User: A lone tyrosine sits among arginines at the site on my target, a helix-turn-helix domain protein from Streptomyces. How does my 94-residue minibinder meet that surface?

Target: MPARLLSIPAVAAVLDVDRRTVYRFVAAGDLPVVDLRTGTGRSRIRVPAACLDEFISSRAVIASRPRR

Starting binder: SSRWREDRLVDAIERIIAADERAIVAMLALFFAVERGDLEAADRAVEALRGLSRRKRRGIRRALRRFRRRFRRAGRVSPALVREATEEMLRAVQ

Backbone model:
């Protein structure tokens, strides 16, 4: 499958959060990005879909009752 | 309260830096590092600032140098120290 890259707003929509929350995740190092700058142009960042999937999986909470 | 402050910070950075998303991320990383007193992370964030002029980067480095000196003297991070440093850094990028 070809790699899929998501914009900050697209990630926000997937996670159902505000775009500012996505920027905070990226700045904290929790969500990796690629930089699509070509030559001297301005930077645009994208999140690889696989990285977003890993991010979601790493935050899954499985509720369980205490056994002790 | 801290979520609300962080949202306003993102908005201010986006307005000032505009259209260079890597620079936005680097500035946020810098402010997070300052808030926790992580000087190595702050240095890495400054080195990641690509979309700013040399003059603006120099101003940010000056602000970080003042923060480092005051942090070493105080031995801890305080809200006043963080506020003063972040305000100076925001002025430098305007």
């Amino acid at each position: 499958m070809p790699a899929r890259l998501l914009s900050i707003p697209a990630v926000a929509a997937v996670l159902d959060v505000d775009r500012r929350t996505v920027y905070r995740f990226v700045a904290a190092g929790d969500l990796p990005v690629v930089d699509l700058r070509t030559g001297t142009g301005r930077s645009r960042i994208r999140v690889p879909a696989a990285c977003l999937d890993e991010f979601i999986s790493s935050r899954a909470v499985i509720a369980s009752r205490p056994r002790r | 309260s801290s979520r609300w402050r962080e949202d306003r910070l993102v908005d201010a950075i986006e307005r000032i830096i505009a259209a260079d998303e890597r620079a936005i991320v680097a500035m946020l990383a810098l402010f997070f590092a300052v808030e926790r007193g992580d000087l190595e992370a702050a240095d890495r964030a400054v080195e990641a600032l690509r979309g700013l002029s040399r003059r603006k980067r120099r101003g940010i480095r000056r602000a970080l140098r003042r923060f480092r000196r005051r942090f070493r003297r105080a031995g801890r991070v305080s809200p006043a120290l963080v506020r003063e440093a972040t305000e100076e850094m925001l002025r430098a990028v305007q």

Expert: The binder's first helix faces the target's helical arginines R19, R20 and R24. A binder loop and the start of the second helix run beside the target strand from R42 to R46, and that helix continues across the target's Y23, V26 and A27. All structures and binding outcomes here come from computation, with no measurements behind them.

User: Should the binder mutation E21H be avoided?

Expert: Yes, predicted binding drops. The binder's E21, early in the second helix, pairs its backbone with the target's S43, rests against R44 and I45, hydrogen bonds to the I45 backbone and forms a salt bridge with R46. The histidine variant cannot be placed reliably, plausibly because a mostly neutral ring cannot stand in for the carboxylate.

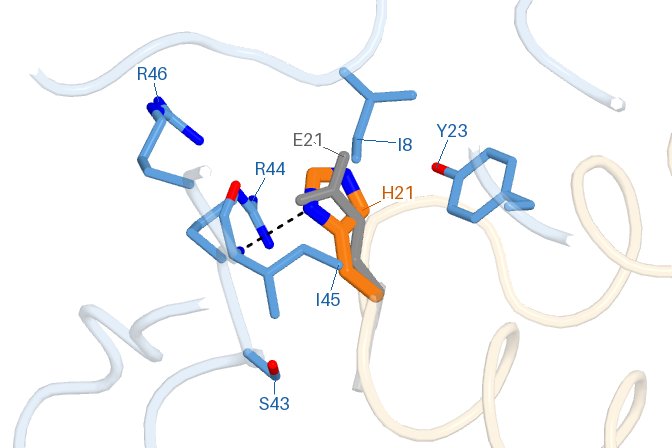
E21H is shown near the target's S43, R44, I45 and R46, with the old side chain gray, the new one orange and target residues blue. In every panel, a dashed line is a polar contact in that particular model; the text follows the consensus of the predictions, so the two can differ.

User: Is binding better after I24E, or not?

Expert: It's predicted to be worse. The binder's I24, in the second helix, lies against the target's Y23, and with glutamate there no dependable bound arrangement emerges. A carboxylate may be a poor partner for this side of the aromatic ring.

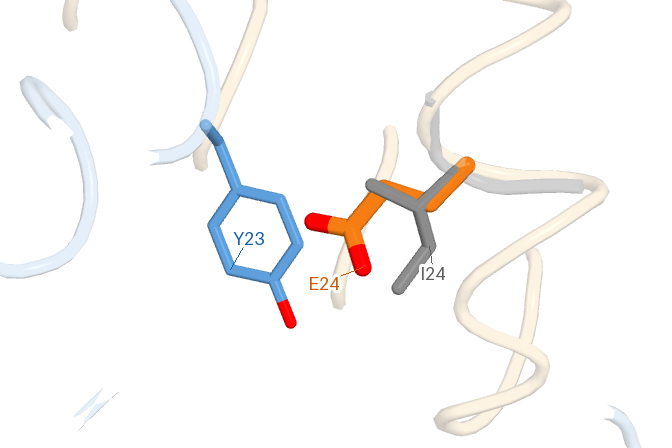
I24E is shown beside the target's Y23.

User: Does R22N strengthen how the binder holds onto the target?

Expert: No, modelled binding stays roughly where it was. This second-helix position trades a salt bridge with the target's D35 for a backbone hydrogen bond to its S43, while the binder's D11 loses its bridge to the target's R19. Those charge pairs may be dispensable, or the new bond may compensate.

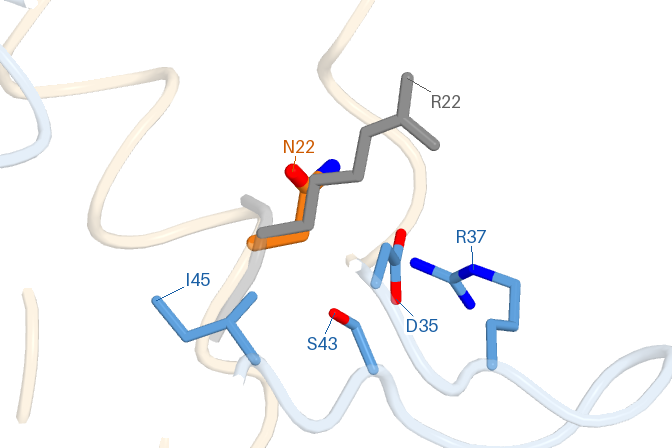
R22N is shown with the target's D35, R37, S43 and I45.

User: Rate F32Y as a modification to the binder.

Expert: Most likely neutral, by the prediction. The binder's F32, further along the second helix, leans on the target's R24 and A27. Tyrosine does the same and reaches the target's A28, while the binder's E21 gains contact with the target's Y23. The shared ring probably does the useful work.

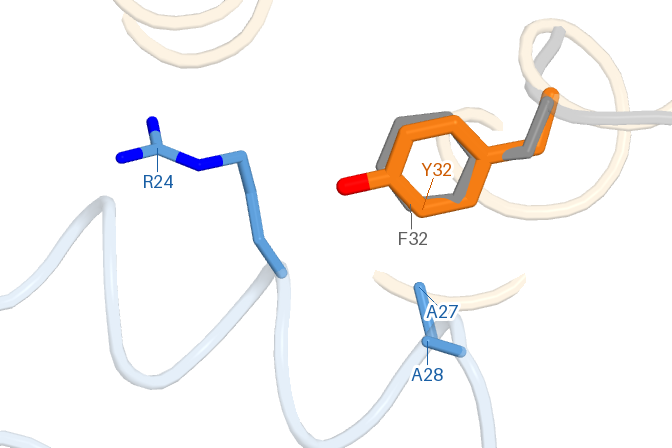
F32Y is shown with the target's R24, A27 and A28.

User: D20Q: good idea or bad idea for binding?

Expert: Bad idea; predicted binding falls sharply. The binder's D20 sits in the loop, against the target's S43, and the glutamine variant has no trustworthy placement. That modest contact hardly explains so large a loss, though a short, negative side chain may both shape the loop and suit the arginine-rich strands opposite.

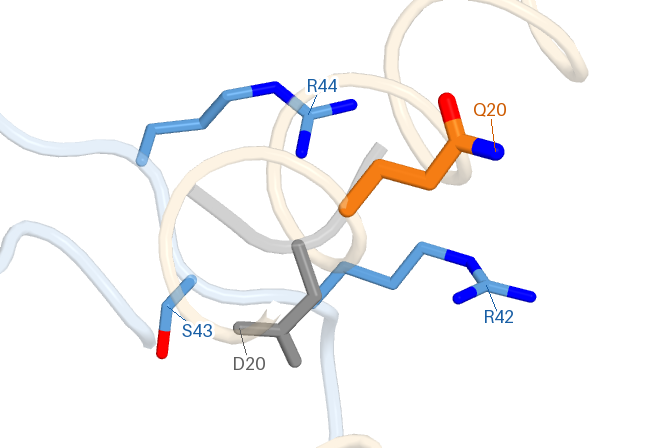
D20Q is laid onto the earlier design's pose, near the target's R42, S43 and R44.

User: True or false: the V10R variant would outperform the best design so far.

Expert: False, it is expected to underperform. The binder's V10, in the first helix, nestles against the target's R20. With arginine, the binding mode becomes uncertain. A long, positive side chain could be crowded or repelled among the target's own arginines.

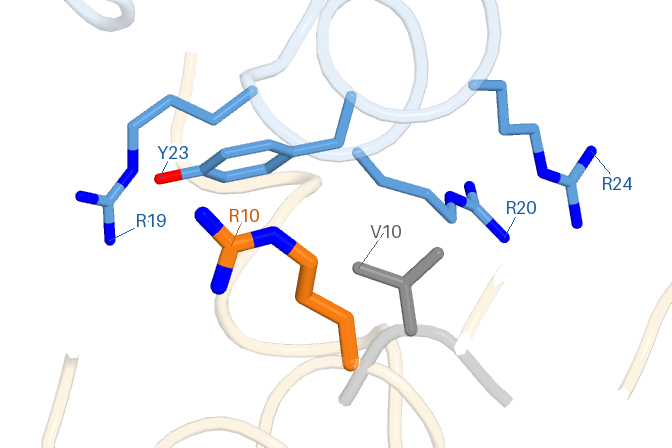
V10R is shown among the target's R19, R20, Y23 and R24.

User: Should V10L be avoided?

Expert: Not necessarily; it's computed to be neutral. Leucine keeps valine's contact with the target's R20. Nearby contacts shuffle: for example, the binder's E14 gains a salt bridge to that arginine as its D11 loses the one to the target's R19. Position 10 appears to tolerate a slightly larger nonpolar group.

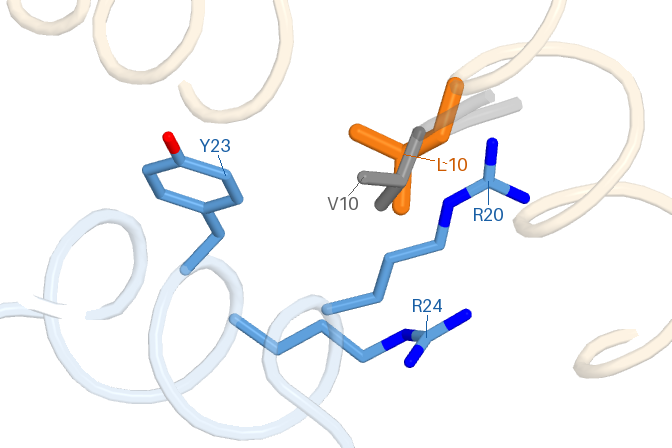
V10L is shown with the target's R20, Y23 and R24.

User: Is binding better after E6A, or not?

Expert: Not better; essentially unchanged in the prediction. The binder's E6, in the first helix, touches the target's R24 and forms a salt bridge with it. Alanine keeps the touch without the charge, and the binder's E21 and F32 pick up contacts with the target's Y23 and A28, respectively. The bridge seems to add little, as is common where water competes for surface charges.

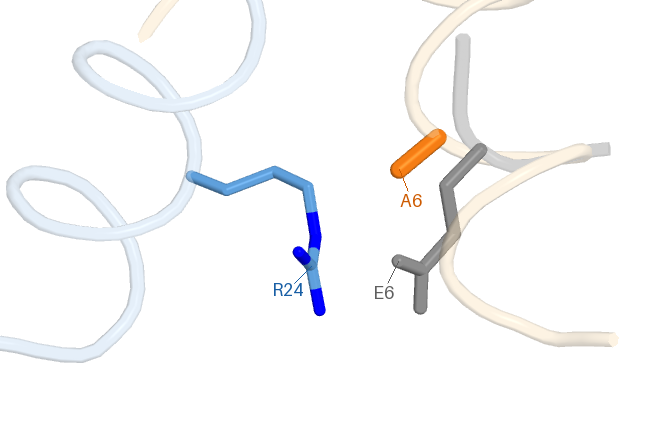
E6A is shown beside the target's R24.

User: Does D7Q strengthen the binder's hold?

Expert: No, predicted binding stays about level. The binder's D7, also in the first helix, lies against the target's R20 and pairs with the charge of its R24, whereas glutamine merely grazes R20. This bridge, too, looks expendable on its own. No mutation has been kept, so the start remains the best design so far.

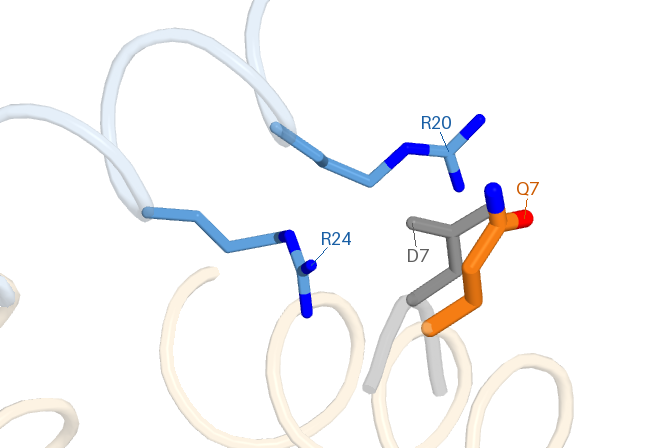
D7Q is shown with the target's R20 and R24.

User: Rate E14I for its effect on binding.

Expert: Most likely beneficial, by the prediction. This first-helix position gives up a salt bridge with the target's R19 and settles against its Y23. Elsewhere, the binder's D20 gains a bridge to the target's R37 and its R22 a backbone hydrogen bond to the target's S43, while its D11 loses the bridge to R19. Covering the tyrosine may supply the gain, helped by those adjustments. E14I is carried forward.

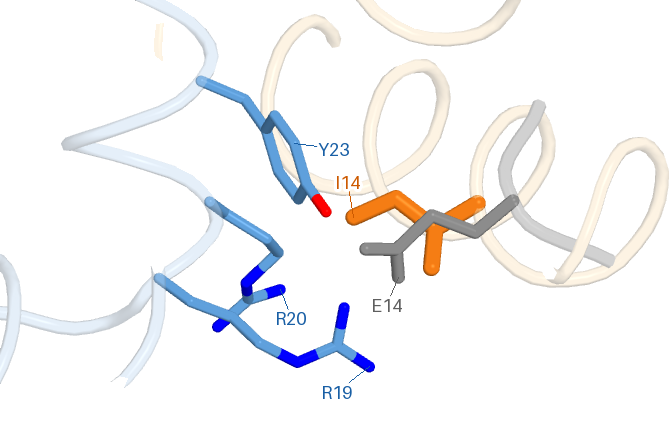
E14I is shown with the target's R19, R20 and Y23.

User: R22E on top of that: good idea or bad idea?

Expert: Bad idea; modelled binding drops. Glutamate keeps the backbone bond to the target's S43 and finds a salt bridge with its R37, but puts a negative charge near the target's D35, formerly the arginine's partner. The binder's E21 also loses its contacts with the target's R44 and R46. Since asparagine is tolerated here in the starting design, repulsion or the disturbance of E21 is a likelier cause than simply losing arginine.

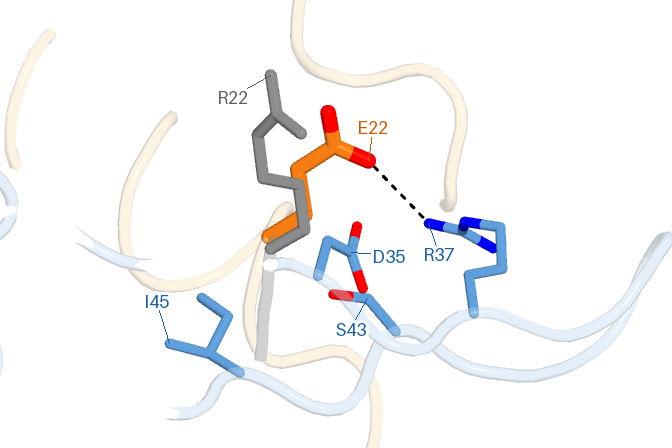
R22E is shown with the target's D35, R37, S43 and I45.

User: True or false: the A29W variant would outperform the best design so far.

Expert: False, it is predicted to underperform. The binder's A29, in the second helix, only brushes the target's A27. Tryptophan presses against that residue and hydrogen bonds to its backbone, and the binder's I14 and F32 gain contacts too. These additions don't explain the loss, although fitting in such a bulky ring may carry a cost. Alanine stays.

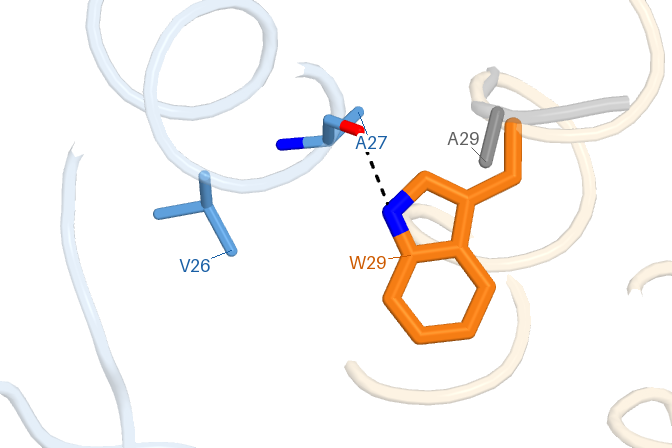
A29W is shown beside the target's V26 and A27.

User: Should E21F be avoided?

Expert: Yes, expected binding drops steeply. In the best design so far, the binder's E21 hydrogen bonds to the target's Y23 as well as engaging the strand from S43 to R46. The phenylalanine variant yields no convincing complex. Together with the histidine result, this suggests the spot needs glutamate's charge and hydrogen bonding more than a ring's bulk.

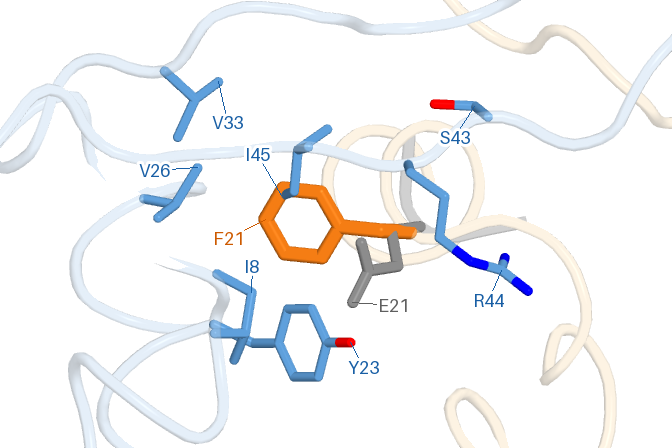
E21F is laid onto the earlier design's pose, near target residues including Y23, S43, R44 and I45.

User: Is binding better after I24R, or not?

Expert: Better, yes, and by a large predicted margin. Like isoleucine, the binder's new arginine lies against the target's Y23, but it also hydrogen bonds to it, while the binder's E21 gives up its own bond to that tyrosine. The binder's R22 goes from a salt bridge to simple contact with the target's D35, and its A29 settles against the target's A27.

Arginine plausibly suits the tyrosine because it offers both a long surface to lay on the ring and a tip that donates hydrogen bonds. Glutamate, which fares worse here, is shorter and ordinarily cannot donate. I24R joins E14I in the best design so far.

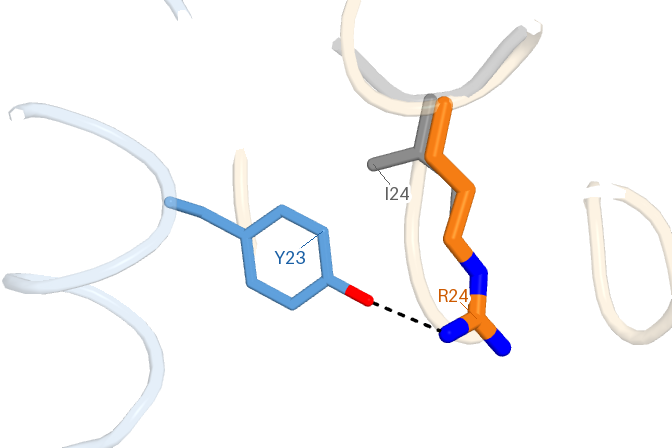
I24R is shown beside the target's Y23.

User: Does A19H strengthen how the binder holds onto the target?

Expert: Yes, it strengthens predicted binding. The binder's A19, in the loop, touches the target's R42 and makes a backbone hydrogen bond to its R44. Histidine instead pairs backbone to backbone with the target's S43, and the binder's D20 comes against the target's G41. Because the new bond uses main-chain atoms, the benefit may come from how the loop sits along the strand. A19H is kept.

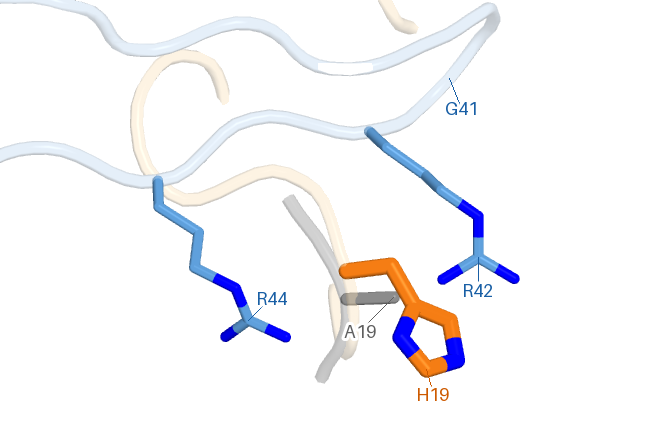
A19H is shown with the target's G41, R42 and R44.

User: Rate I14E, which restores the starting residue there.

Expert: Most likely neutral, as computed. The binder's I14 now rests on the target's R19 and Y23. Glutamate forms a salt bridge with R19 and both touches and hydrogen bonds to Y23. Elsewhere, the binder's E6 gains a bridge to the target's R20, its D7 and D11 lose theirs, and D7 sits near the target's like-charged D18.

Unlike in the starting design, glutamate here reaches the tyrosine, which may be why isoleucine's advantage disappears. A mutation's value can depend on its neighbors. With no gain from reverting, I14 stays.

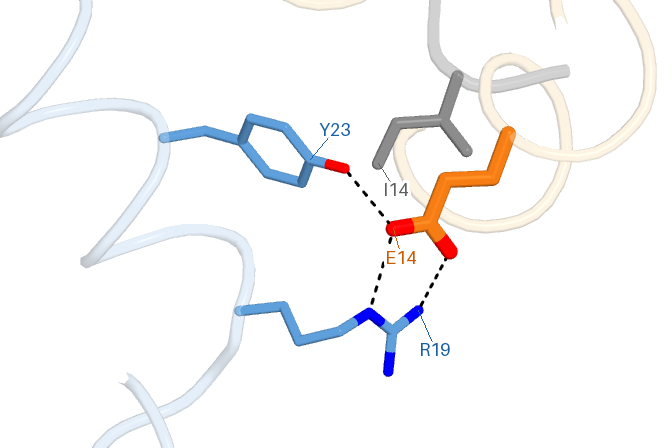
I14E is shown with the target's R19 and Y23.

User: Which design comes out best overall?

Expert: The E14I/A19H/I24R variant, which is predicted to bind far better than the start and has a confidently modelled interface.

Its sequence: SSRWREDRLVDAIIRIIAHDERARVAMLALFFAVERGDLEAADRAVEALRGLSRRKRRGIRRALRRFRRRFRRAGRVSPALVREATEEMLRAVQ

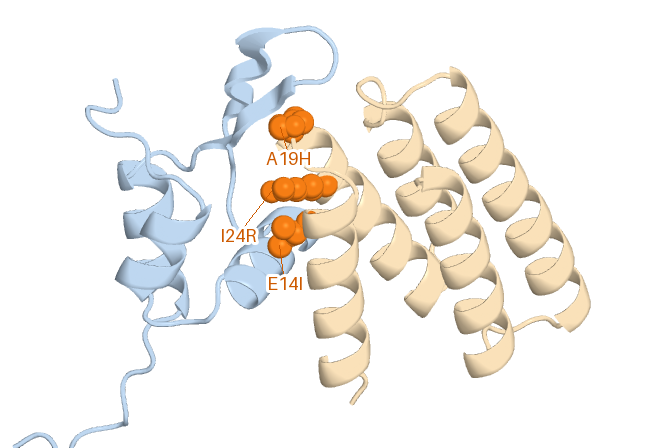
The whole final complex is shown with the target pale blue, the binder pale orange and side chains that differ from the start as orange spheres.

User: What does this target want from a binder?

Expert: The predictions favor a binder that grips the target's S43 to R46 strand and surrounds its Y23. At the strand, that means the binder's acidic D20 and E21, paired with the target's R37 and R46, and histidine at binder position 19 with its backbone bonded to the target's S43. Around the tyrosine, they favor arginine at binder position 24 and a side chain at 14 that reaches the ring, either isoleucine or, in the final setting, glutamate.

Binder position 10 accepts valine or leucine, and 32 accepts phenylalanine or tyrosine. The binder's V25 and L28 add nonpolar cover over the tyrosine, though no variant tests them. The salt bridges from binder positions 6, 7 and 22 each appear dispensable individually.

In the binder, the predictions disfavor rings at 21, glutamine at 20, glutamate at 22 or 24, arginine at 10 and tryptophan at 29. Although the site is rich in arginine, they reward matching each side chain to its immediate neighbors over simply adding negative charge.